A phenylalanine near the C-terminus of the CRISPR system Cms protein Csm2 was the most distinctive residue of this largely helical binding site, where it lay among tyrosines and charged side chains. An 86-residue minibinder was modelled against this surface, and each variant was made from the template, meaning the best design so far. None of the binders was made or assayed, and all structures and binding effects are computed predictions.

Target sequence: MSNSMSIEDVKRDISTLEKLSDLEVKKYADTGGYADIIAQANKNLKTTQLRKFFGAIRNMEKNASSWENIEADFYLLKPQLANARGRDLIPKGFYDIMMSIMDKVDRGDDKEKLENFRVFVSFLESIVAYHKFYTS

Starting binder sequence: MTERERREFIEFIEDYFDVVDVLKNLYKVPSSEIRRVKREAIRNKNEDEAVDLVVEFLRKNGLDRLADRFLEKYEELLERRRRRRQ

Computed backbone of the complex, before any changes:
Amino acid sequence: MSNSMSIEDVKRDISTLEKLSDLEVKKYADTGGYADIIAQANKNLKTTQLRKFFGAIRNMEKNASSWENIEADFYLLKPQLANARGRDLIPKGFYDIMMSIMDKVDRGDDKEKLENFRVFVSFLESIVAYHKFYTS
Amino acid sequence: MTERERREFIEFIEDYFDVVDVLKNLYKVPSSEIRRVKREAIRNKNEDEAVDLVVEFLRKNGLDRLADRFLEKYEELLERRRRRRQ
Repeated sequence: MSNSMSIEDVKRDISTLEKLSDLEVKKYADTGGYADIIAQANKNLKTTQLRKFFGAIRNMEKNASSWENIEADFYLLKPQLANARGRDLIPKGFYDIMMSIMDKVDRGDDKEKLENFRVFVSFLESIVAYHKFYTS
Repeated sequence: MTERERREFIEFIEDYFDVVDVLKNLYKVPSSEIRRVKREAIRNKNEDEAVDLVVEFLRKNGLDRLADRFLEKYEELLERRRRRRQ
């Protein structure tokens, strides 16, 4: 029996989450998990674009003592990503999965939203690490 | 072995250990051990021995799937080198 997950399985699993902090680290970070699958499905994403997006999010994390501090910057990520998609700087597959993940960040109260954001950072960090294997 | 090939191997090790860092807390791998094994692998001029060291480290820490992936990527690196020589 095949135990390989597809990118469609990942999308489905994420869509069923109530909030991102419900996602276990083992599911997204482990080899053969979500971050690995997303990286494999998006090996045509240029490393410079991935690191630019992740760099913006790490800068937000510096002020992430409260959701209020990062809320505006978080919501501005969506038009930034849409602009990159419209300029053909990122693949559609990457755009779609990032929008799905980000939809699960602004769920719950402000404390929960901040927890979700921290999972988002860790998840993206995992994607960056695995992506190096498929673009090197 | 050429200077280019040496740099490729070092980059391969460094990129791989970024994934190990992502997984260190899940598998309870001490950061000091990660730094030590990485340094030993990079310093070893016999690449097959360096790869064996890394595989042994990964399997010891329960990272068997990652060890299998590492070996697969090393074989791909060797195949790319062989093709360039033709």

Helix 1 of the starting binder ran along the site. Its Y16 and V19 met that phenylalanine, target F133, while its D18 paired with target K132 and its Y27 hydrogen-bonded to target D30. From binder helix 4, R65 reached target T31, and R69 engaged target D36 and Y134.

## Variant 1: D15N

D15N, in helix 1, was predicted to strengthen binding and was carried forward. The aspartate had rested against target K132. The asparagine kept that contact and added a hydrogen bond to target S136, while binder R69 settled against target Y134. An amide can donate hydrogen bonds as well as accept them, which may have suited this end of the site better than a carboxylate.

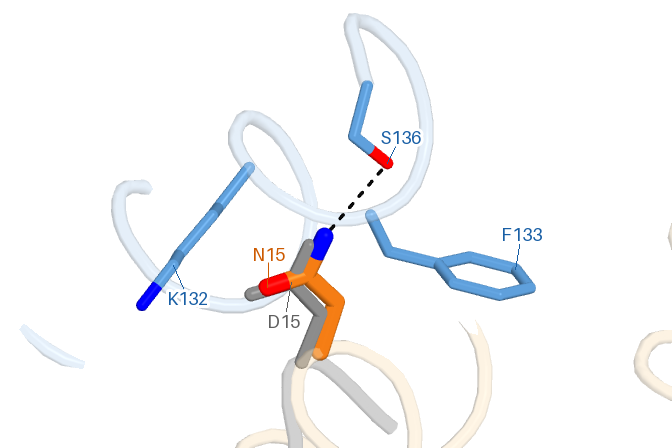
D15N is shown with the old side chain in gray, the new one in orange, and target K132, F133 and S136 in blue. Throughout, dashed lines are the polar contacts of just the one model drawn; the text goes by what most predictions agree on, which may be fewer bonds.

## Variant 2: Y16V+R65L

Y16V+R65L was expected to enhance affinity greatly, and it became the template. In helix 1, the smaller valine still touched target F133. In helix 4, leucine stayed against target T31 but gave up the arginine's hydrogen bond to its backbone. Binder N15 and R69 gained contact with F133 as binder F12 lost it, and binder K73 bonded to the backbone of target S136. Removing the bulky tyrosine may have let its neighbors close around F133, although neither mutation was examined alone.

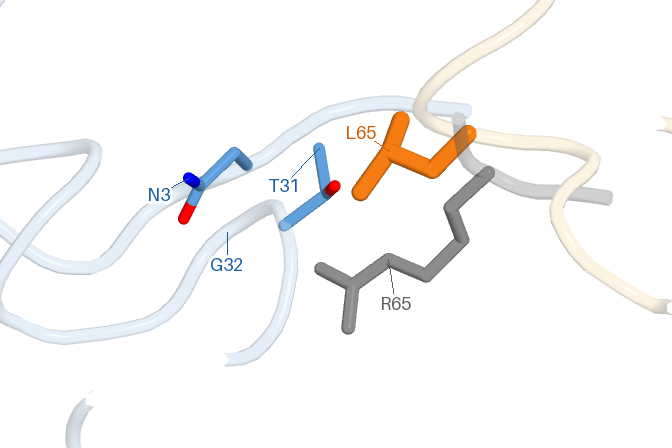
R65L is shown beside target N3, T31 and G32.

## Variant 3: F12R+L23F

With F12R+L23F, both in helix 1, predicted binding was sharply reduced. Position 12 exchanged a glancing contact with target F133 for one with target S136, and the new ring at position 23 met target A29 and D30 as leucine had. Elsewhere, binder Y27 gained a hydrogen bond to target K26, but binder L26 left target D30 and binder K73 lost interactions with target Y134 and S136. Either the added bulk or the loss of a hydrophobic residue could have shifted the helices.

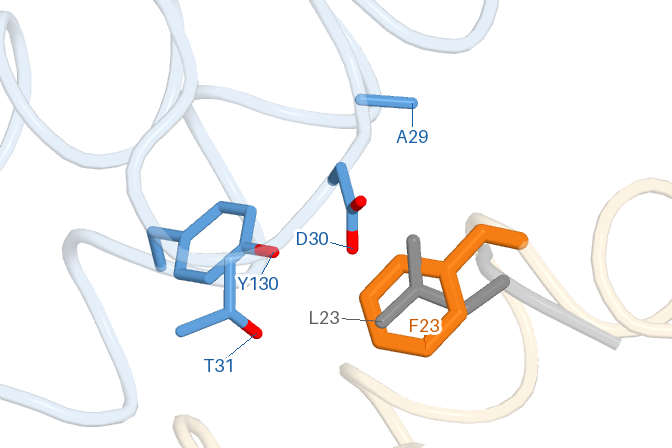
L23F is shown with target A29, D30, T31 and Y130.

## Variant 4: L23R+K73Y

L23R+K73Y was predicted to be strongly deleterious. The arginine added a salt bridge to target D30 and a hydrogen bond to target T31. In helix 4, the tyrosine bonded to target K43 in place of the lysine's bonds to the backbone of target Y134 and S136. Binder R69 no longer lay against target F133 and Y134, and binder V22 parted from target S126. The new polar interactions may have come at the expense of a close fit.

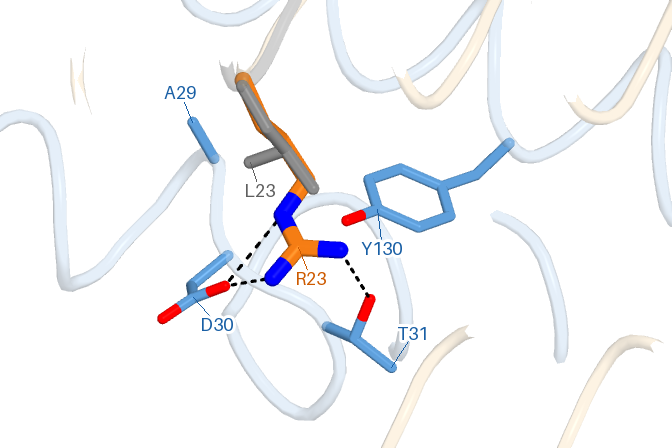
L23R appears alongside target A29, D30, T31 and Y130.

## Variant 5: E76K

E76K left predicted binding essentially unchanged and was not adopted. The glutamate, in helix 4, had no persistent contact with the target, and the lysine lay near target K43. Like charges might be expected to repel, but flexible side chains at the edge of an interface can probably avoid much of that cost.

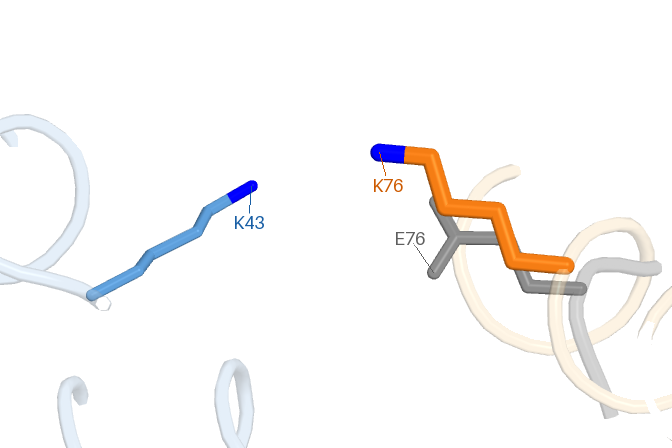
E76K is shown with target K43.

## Variant 6: L23Q+L65M

The predicted effect of L23Q+L65M was negative. Glutamine replaced the leucine's packing against target A29 and D30 with hydrogen bonds to the A29 backbone and to target T31 and Y130. Methionine preserved the contact with T31, while binder K73 lost its bond to target S136. An amide must shed water to enter an interface, and its new bonds may not have repaid that cost, though the methionine could also have contributed.

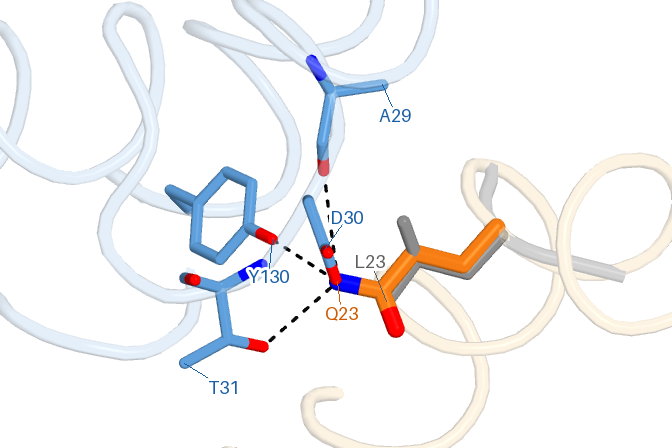
L23Q is drawn among target A29, D30, T31 and Y130.

## Variant 7: L23H+K73T

L23H+K73T was expected to reduce affinity substantially. Histidine bonded to the backbone of target A29 and reached target S126 and Y130, while binder V22 lost its own contact with S126. The short threonine retained target F133 but none of the lysine's interactions with target Y134 and S136. Crowding in helix 1 and lost reach in helix 4 were both plausible causes.

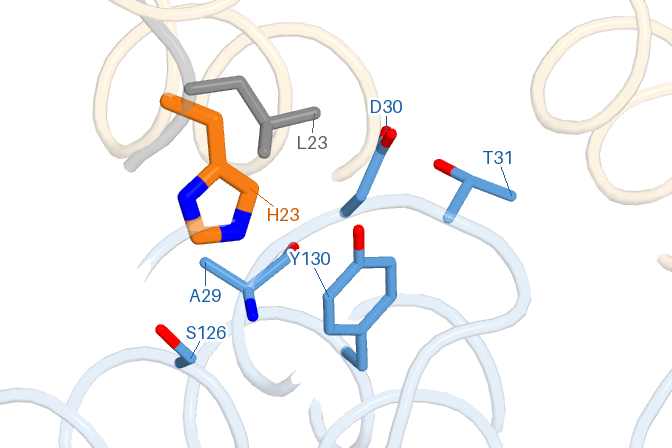
L23H is shown with target A29, D30, T31, S126 and Y130.

## Variant 8: R69T+K73L

R69T+K73L, both in helix 4, was predicted to weaken binding markedly. Both new side chains still lay against target F133 and Y134, and binder L66 also reached F133. However, the arginine's salt bridge to target D36 and hydrogen bond to Y134 disappeared, as did the lysine's bonds to the target backbone. Contact with the aromatic rings apparently could not replace this polar network.

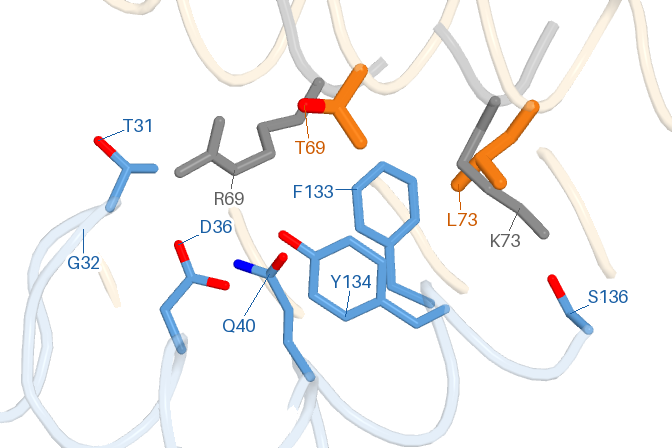
R69T+K73L is shown with target T31, G32, D36, Q40, F133, Y134 and S136.

## Variant 9: L65R+K73Q

L65R+K73Q was predicted to be neutral, so the template was retained. The restored arginine recovered its hydrogen bond to the backbone of target T31. Glutamine stayed against target F133 and Y134 and bonded to the F133 backbone, while binder R80 took over the bond to target S136. Tolerance of the reversal suggested that Y16V had mattered more in variant 2, although the present mutations might have offset each other.

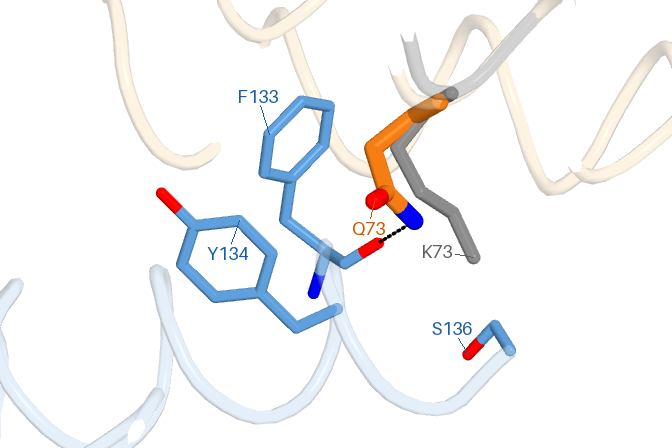
K73Q is drawn beside target F133, Y134 and S136.

## Variant 10: E11R+Y27F

For E11R+Y27F, the predicted effect was strongly negative. Position 11, early in helix 1, lost only a marginal contact with target S136. At the far end of that helix, phenylalanine still touched target D30 but lacked the hydroxyl that had bonded to it. Binder L23 and L26 also lost contact with D30, and binder K73 lost its bond to S136. The hydroxyl may have anchored this end of the helix, but its role was not separated from the charge reversal at position 11.

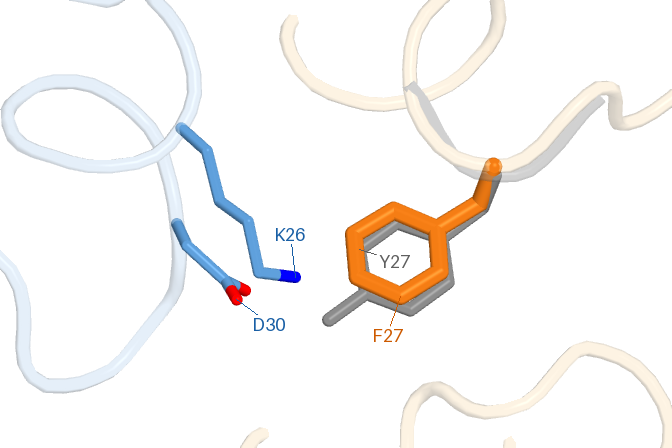
Y27F is shown with target K26 and D30.

## Variant 11: R69H

R69H alone was expected to reduce affinity. Histidine kept contact with target F133 but lost the salt bridge to target D36, along with both the packing and the hydrogen bond at target Y134. This single mutation isolated the value of the arginine, which probably lay in being long enough to span the aromatic residues while delivering a positive charge to D36.

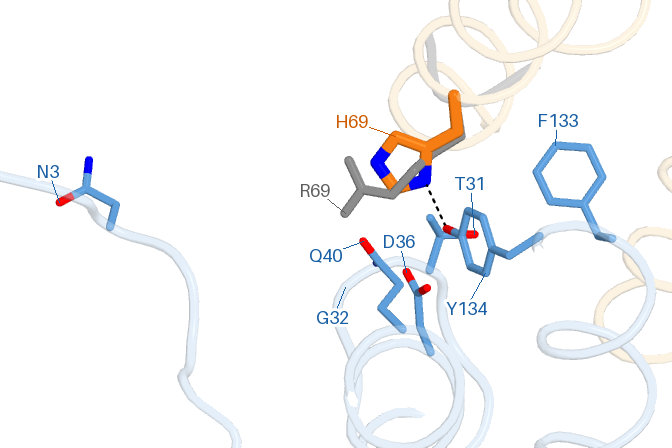
R69H appears with nearby target residues, including D36, F133 and Y134.

## Variant 12: D18Y+R69E

Predicted binding was greatly reduced by D18Y+R69E. In helix 1, tyrosine traded the salt bridge to target K132 for packing against K132 and target A129. Glutamate at position 69 retained only target F133, and binder K73 no longer rested against target Y134. Besides removing the arginine's interactions, the mutation put a negative charge in the neighborhood of target D36, which may have added to the penalty.

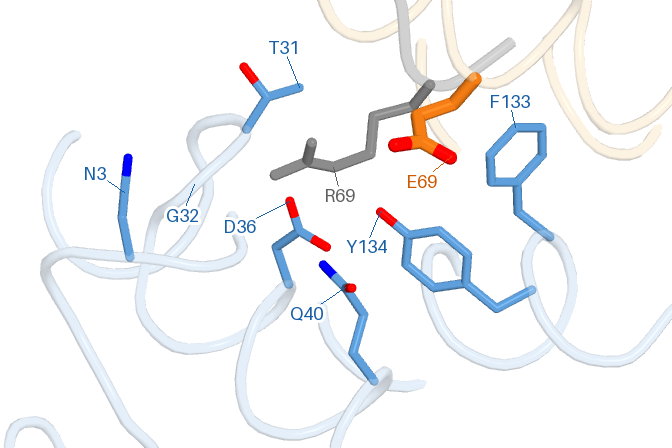
R69E is shown amid target residues that include T31, D36, F133 and Y134.

## Variant 13: D18A+K73Q

D18A+K73Q was predicted to be beneficial and became the template. Alanine gave up the salt bridge to target K132 and only grazed target A129. Glutamine remained against target F133 and Y134 without the lysine's backbone hydrogen bonds. Binder E11 gained contact with target S136, and binder L23 lost contact with target D30. These changes did not readily explain the gain. Alanine favors helices more than aspartate does and may have steadied helix 1, but it was not examined alone.

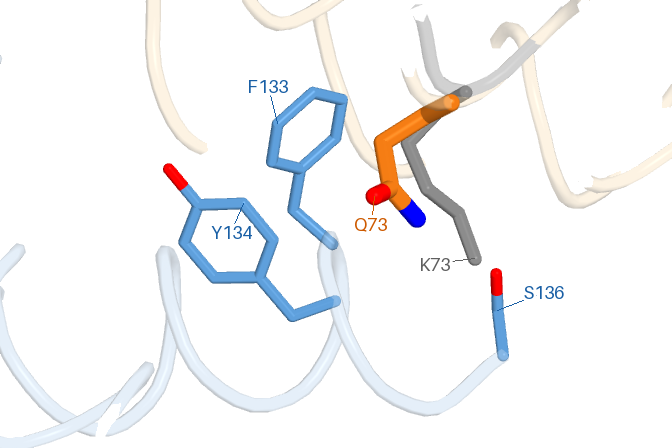
K73Q is shown with target F133, Y134 and S136.

## Variant 14: V16M+R69V

V16M+R69V was predicted to weaken binding. Methionine maintained the contact with target F133, which binder F12 now also touched. Valine at position 69 reached only target Y134, losing the hydrogen bond to it, the salt bridge to target D36 and the contacts with target T31 and F133. The result was consistent with R69H, although the larger residue at position 16 may have played a part.

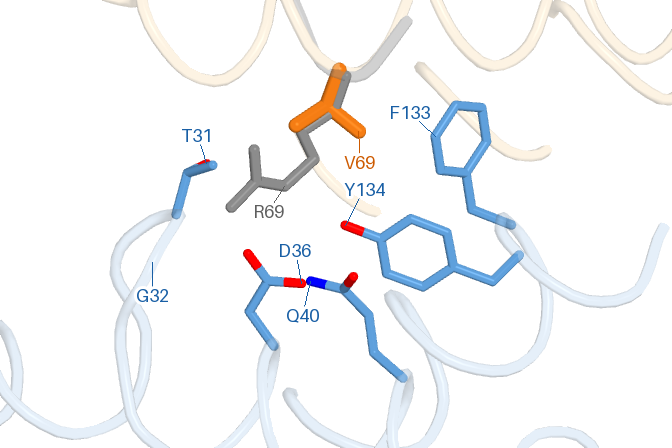
R69V is drawn with target T31, G32, D36, Q40, F133 and Y134.

## Variant 15: L23N+L66F

With L23N+L66F, predicted binding was about the same, and neither mutation was kept. Asparagine preserved the leucine's contact with target A29 and added hydrogen bonds to its backbone and to target Y130. In helix 4, phenylalanine kept target T31 and extended to target F133, while binder N15 and F70 lost contact with that ring. Gains and losses may have balanced, and a polar residue close to leucine in size appeared tolerable at position 23, at least in this pairing.

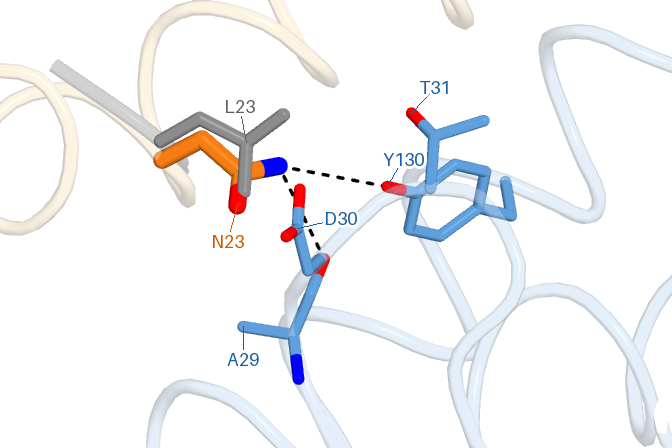
L23N is shown beside target A29, D30, T31 and Y130.

## Variant 16: V16F+R69A

V16F+R69A was expected to reduce affinity severely. Alanine only brushed target F133 and Y134 and could make none of the arginine's polar interactions. The new phenylalanine met F133, while binder N15 lost its contact with that ring and its bond to the backbone of target K132. An aromatic residue at position 16 may have crowded its neighbors, compounding the loss of the arginine.

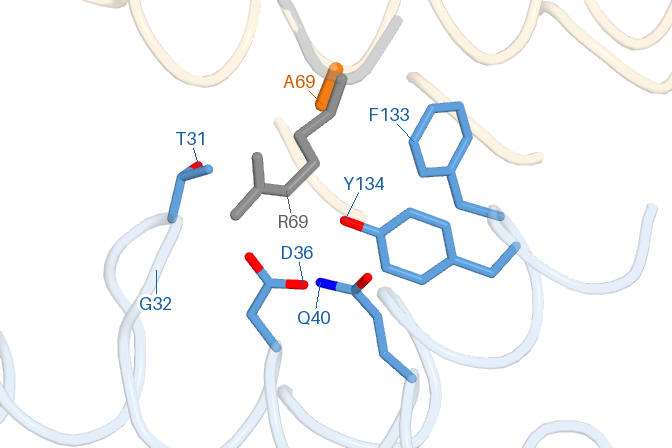
R69A appears with target T31, G32, D36, Q40, F133 and Y134.

## Variant 17: M1P+E49A

M1P+E49A was predicted to be neutral and was not carried forward. Neither position 1, in the N-terminal loop, nor position 49, in helix 3, engaged the target consistently before or after mutation, which probably accounted for the lack of effect.

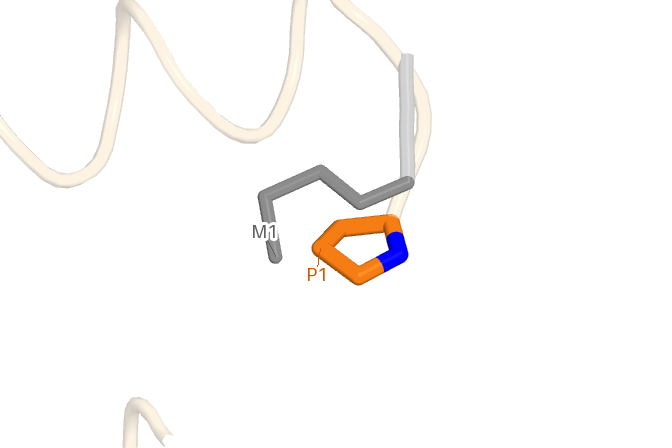
M1P is shown with no target residue close enough to be drawn.

## Variant 18: M1P

M1P by itself left predicted binding essentially unchanged, and the template stood. Like methionine, proline made no lasting contact with the target. Taken with the preceding variant, this suggested that E49A had also had little effect.

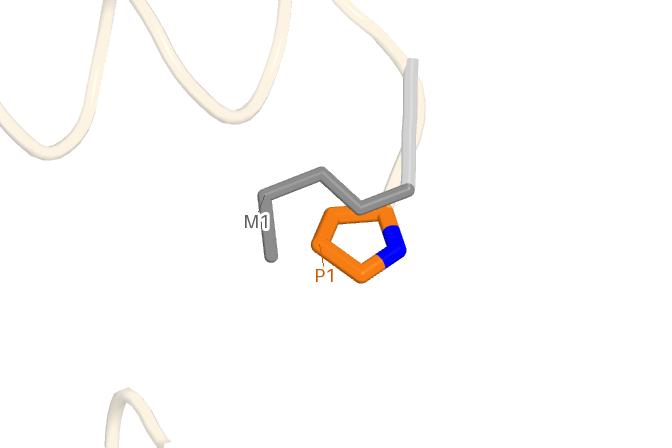
M1P is drawn without target residues, as none lay close enough.

## The resulting design

The best design was variant 13, which carried D15N+Y16V+D18A+R65L+K73Q. Its predicted binding was greatly improved over that of the starting binder, and its interface was modelled with confidence.

Final binder sequence: MTERERREFIEFIENVFAVVDVLKNLYKVPSSEIRRVKREAIRNKNEDEAVDLVVEFLRKNGLDLLADRFLEQYEELLERRRRRRQ

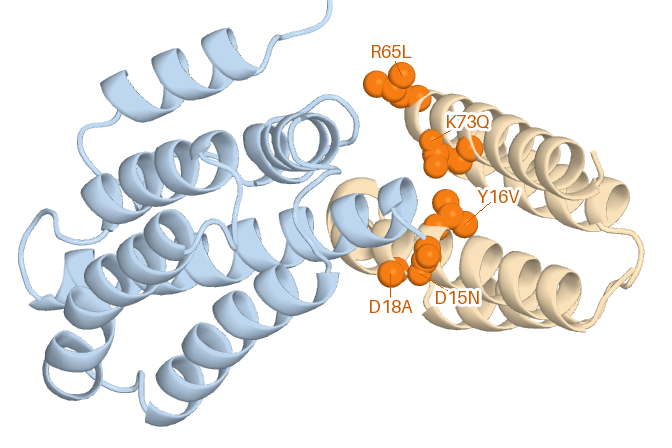
The whole final complex is shown with the target in pale blue, the binder in pale orange and the side chains that differ from the start as orange spheres.

The predictions favored a binder that surrounded target F133, here with N15, V16 and V19 from helix 1 and R69, F70 and Q73 from helix 4. The clearest requirement was arginine at binder position 69, which linked target D36 to the aromatic residues. Every variant that replaced it was predicted to bind less well. A neutral amide was preferred to aspartate at position 15, the only gain traced to a single mutation. Compact valine at 16, alanine at 18, leucine at 65 and glutamine at 73 were favored in pairs, so their individual contributions remained uncertain.

Around target A29 and D30, the predictions favored keeping binder L26, a hydroxyl-bearing tyrosine at 27 and a side chain of about leucine's size at 23. They argued against shorter or acidic residues at 69 and, on the weaker evidence of paired mutations, against larger residues at 16 and 23. Extra hydrogen bonds and salt bridges were no reliable guide to predicted affinity, and the target appeared to be best served by closely fitting side chains, with polar anchors retained at its D30 and D36.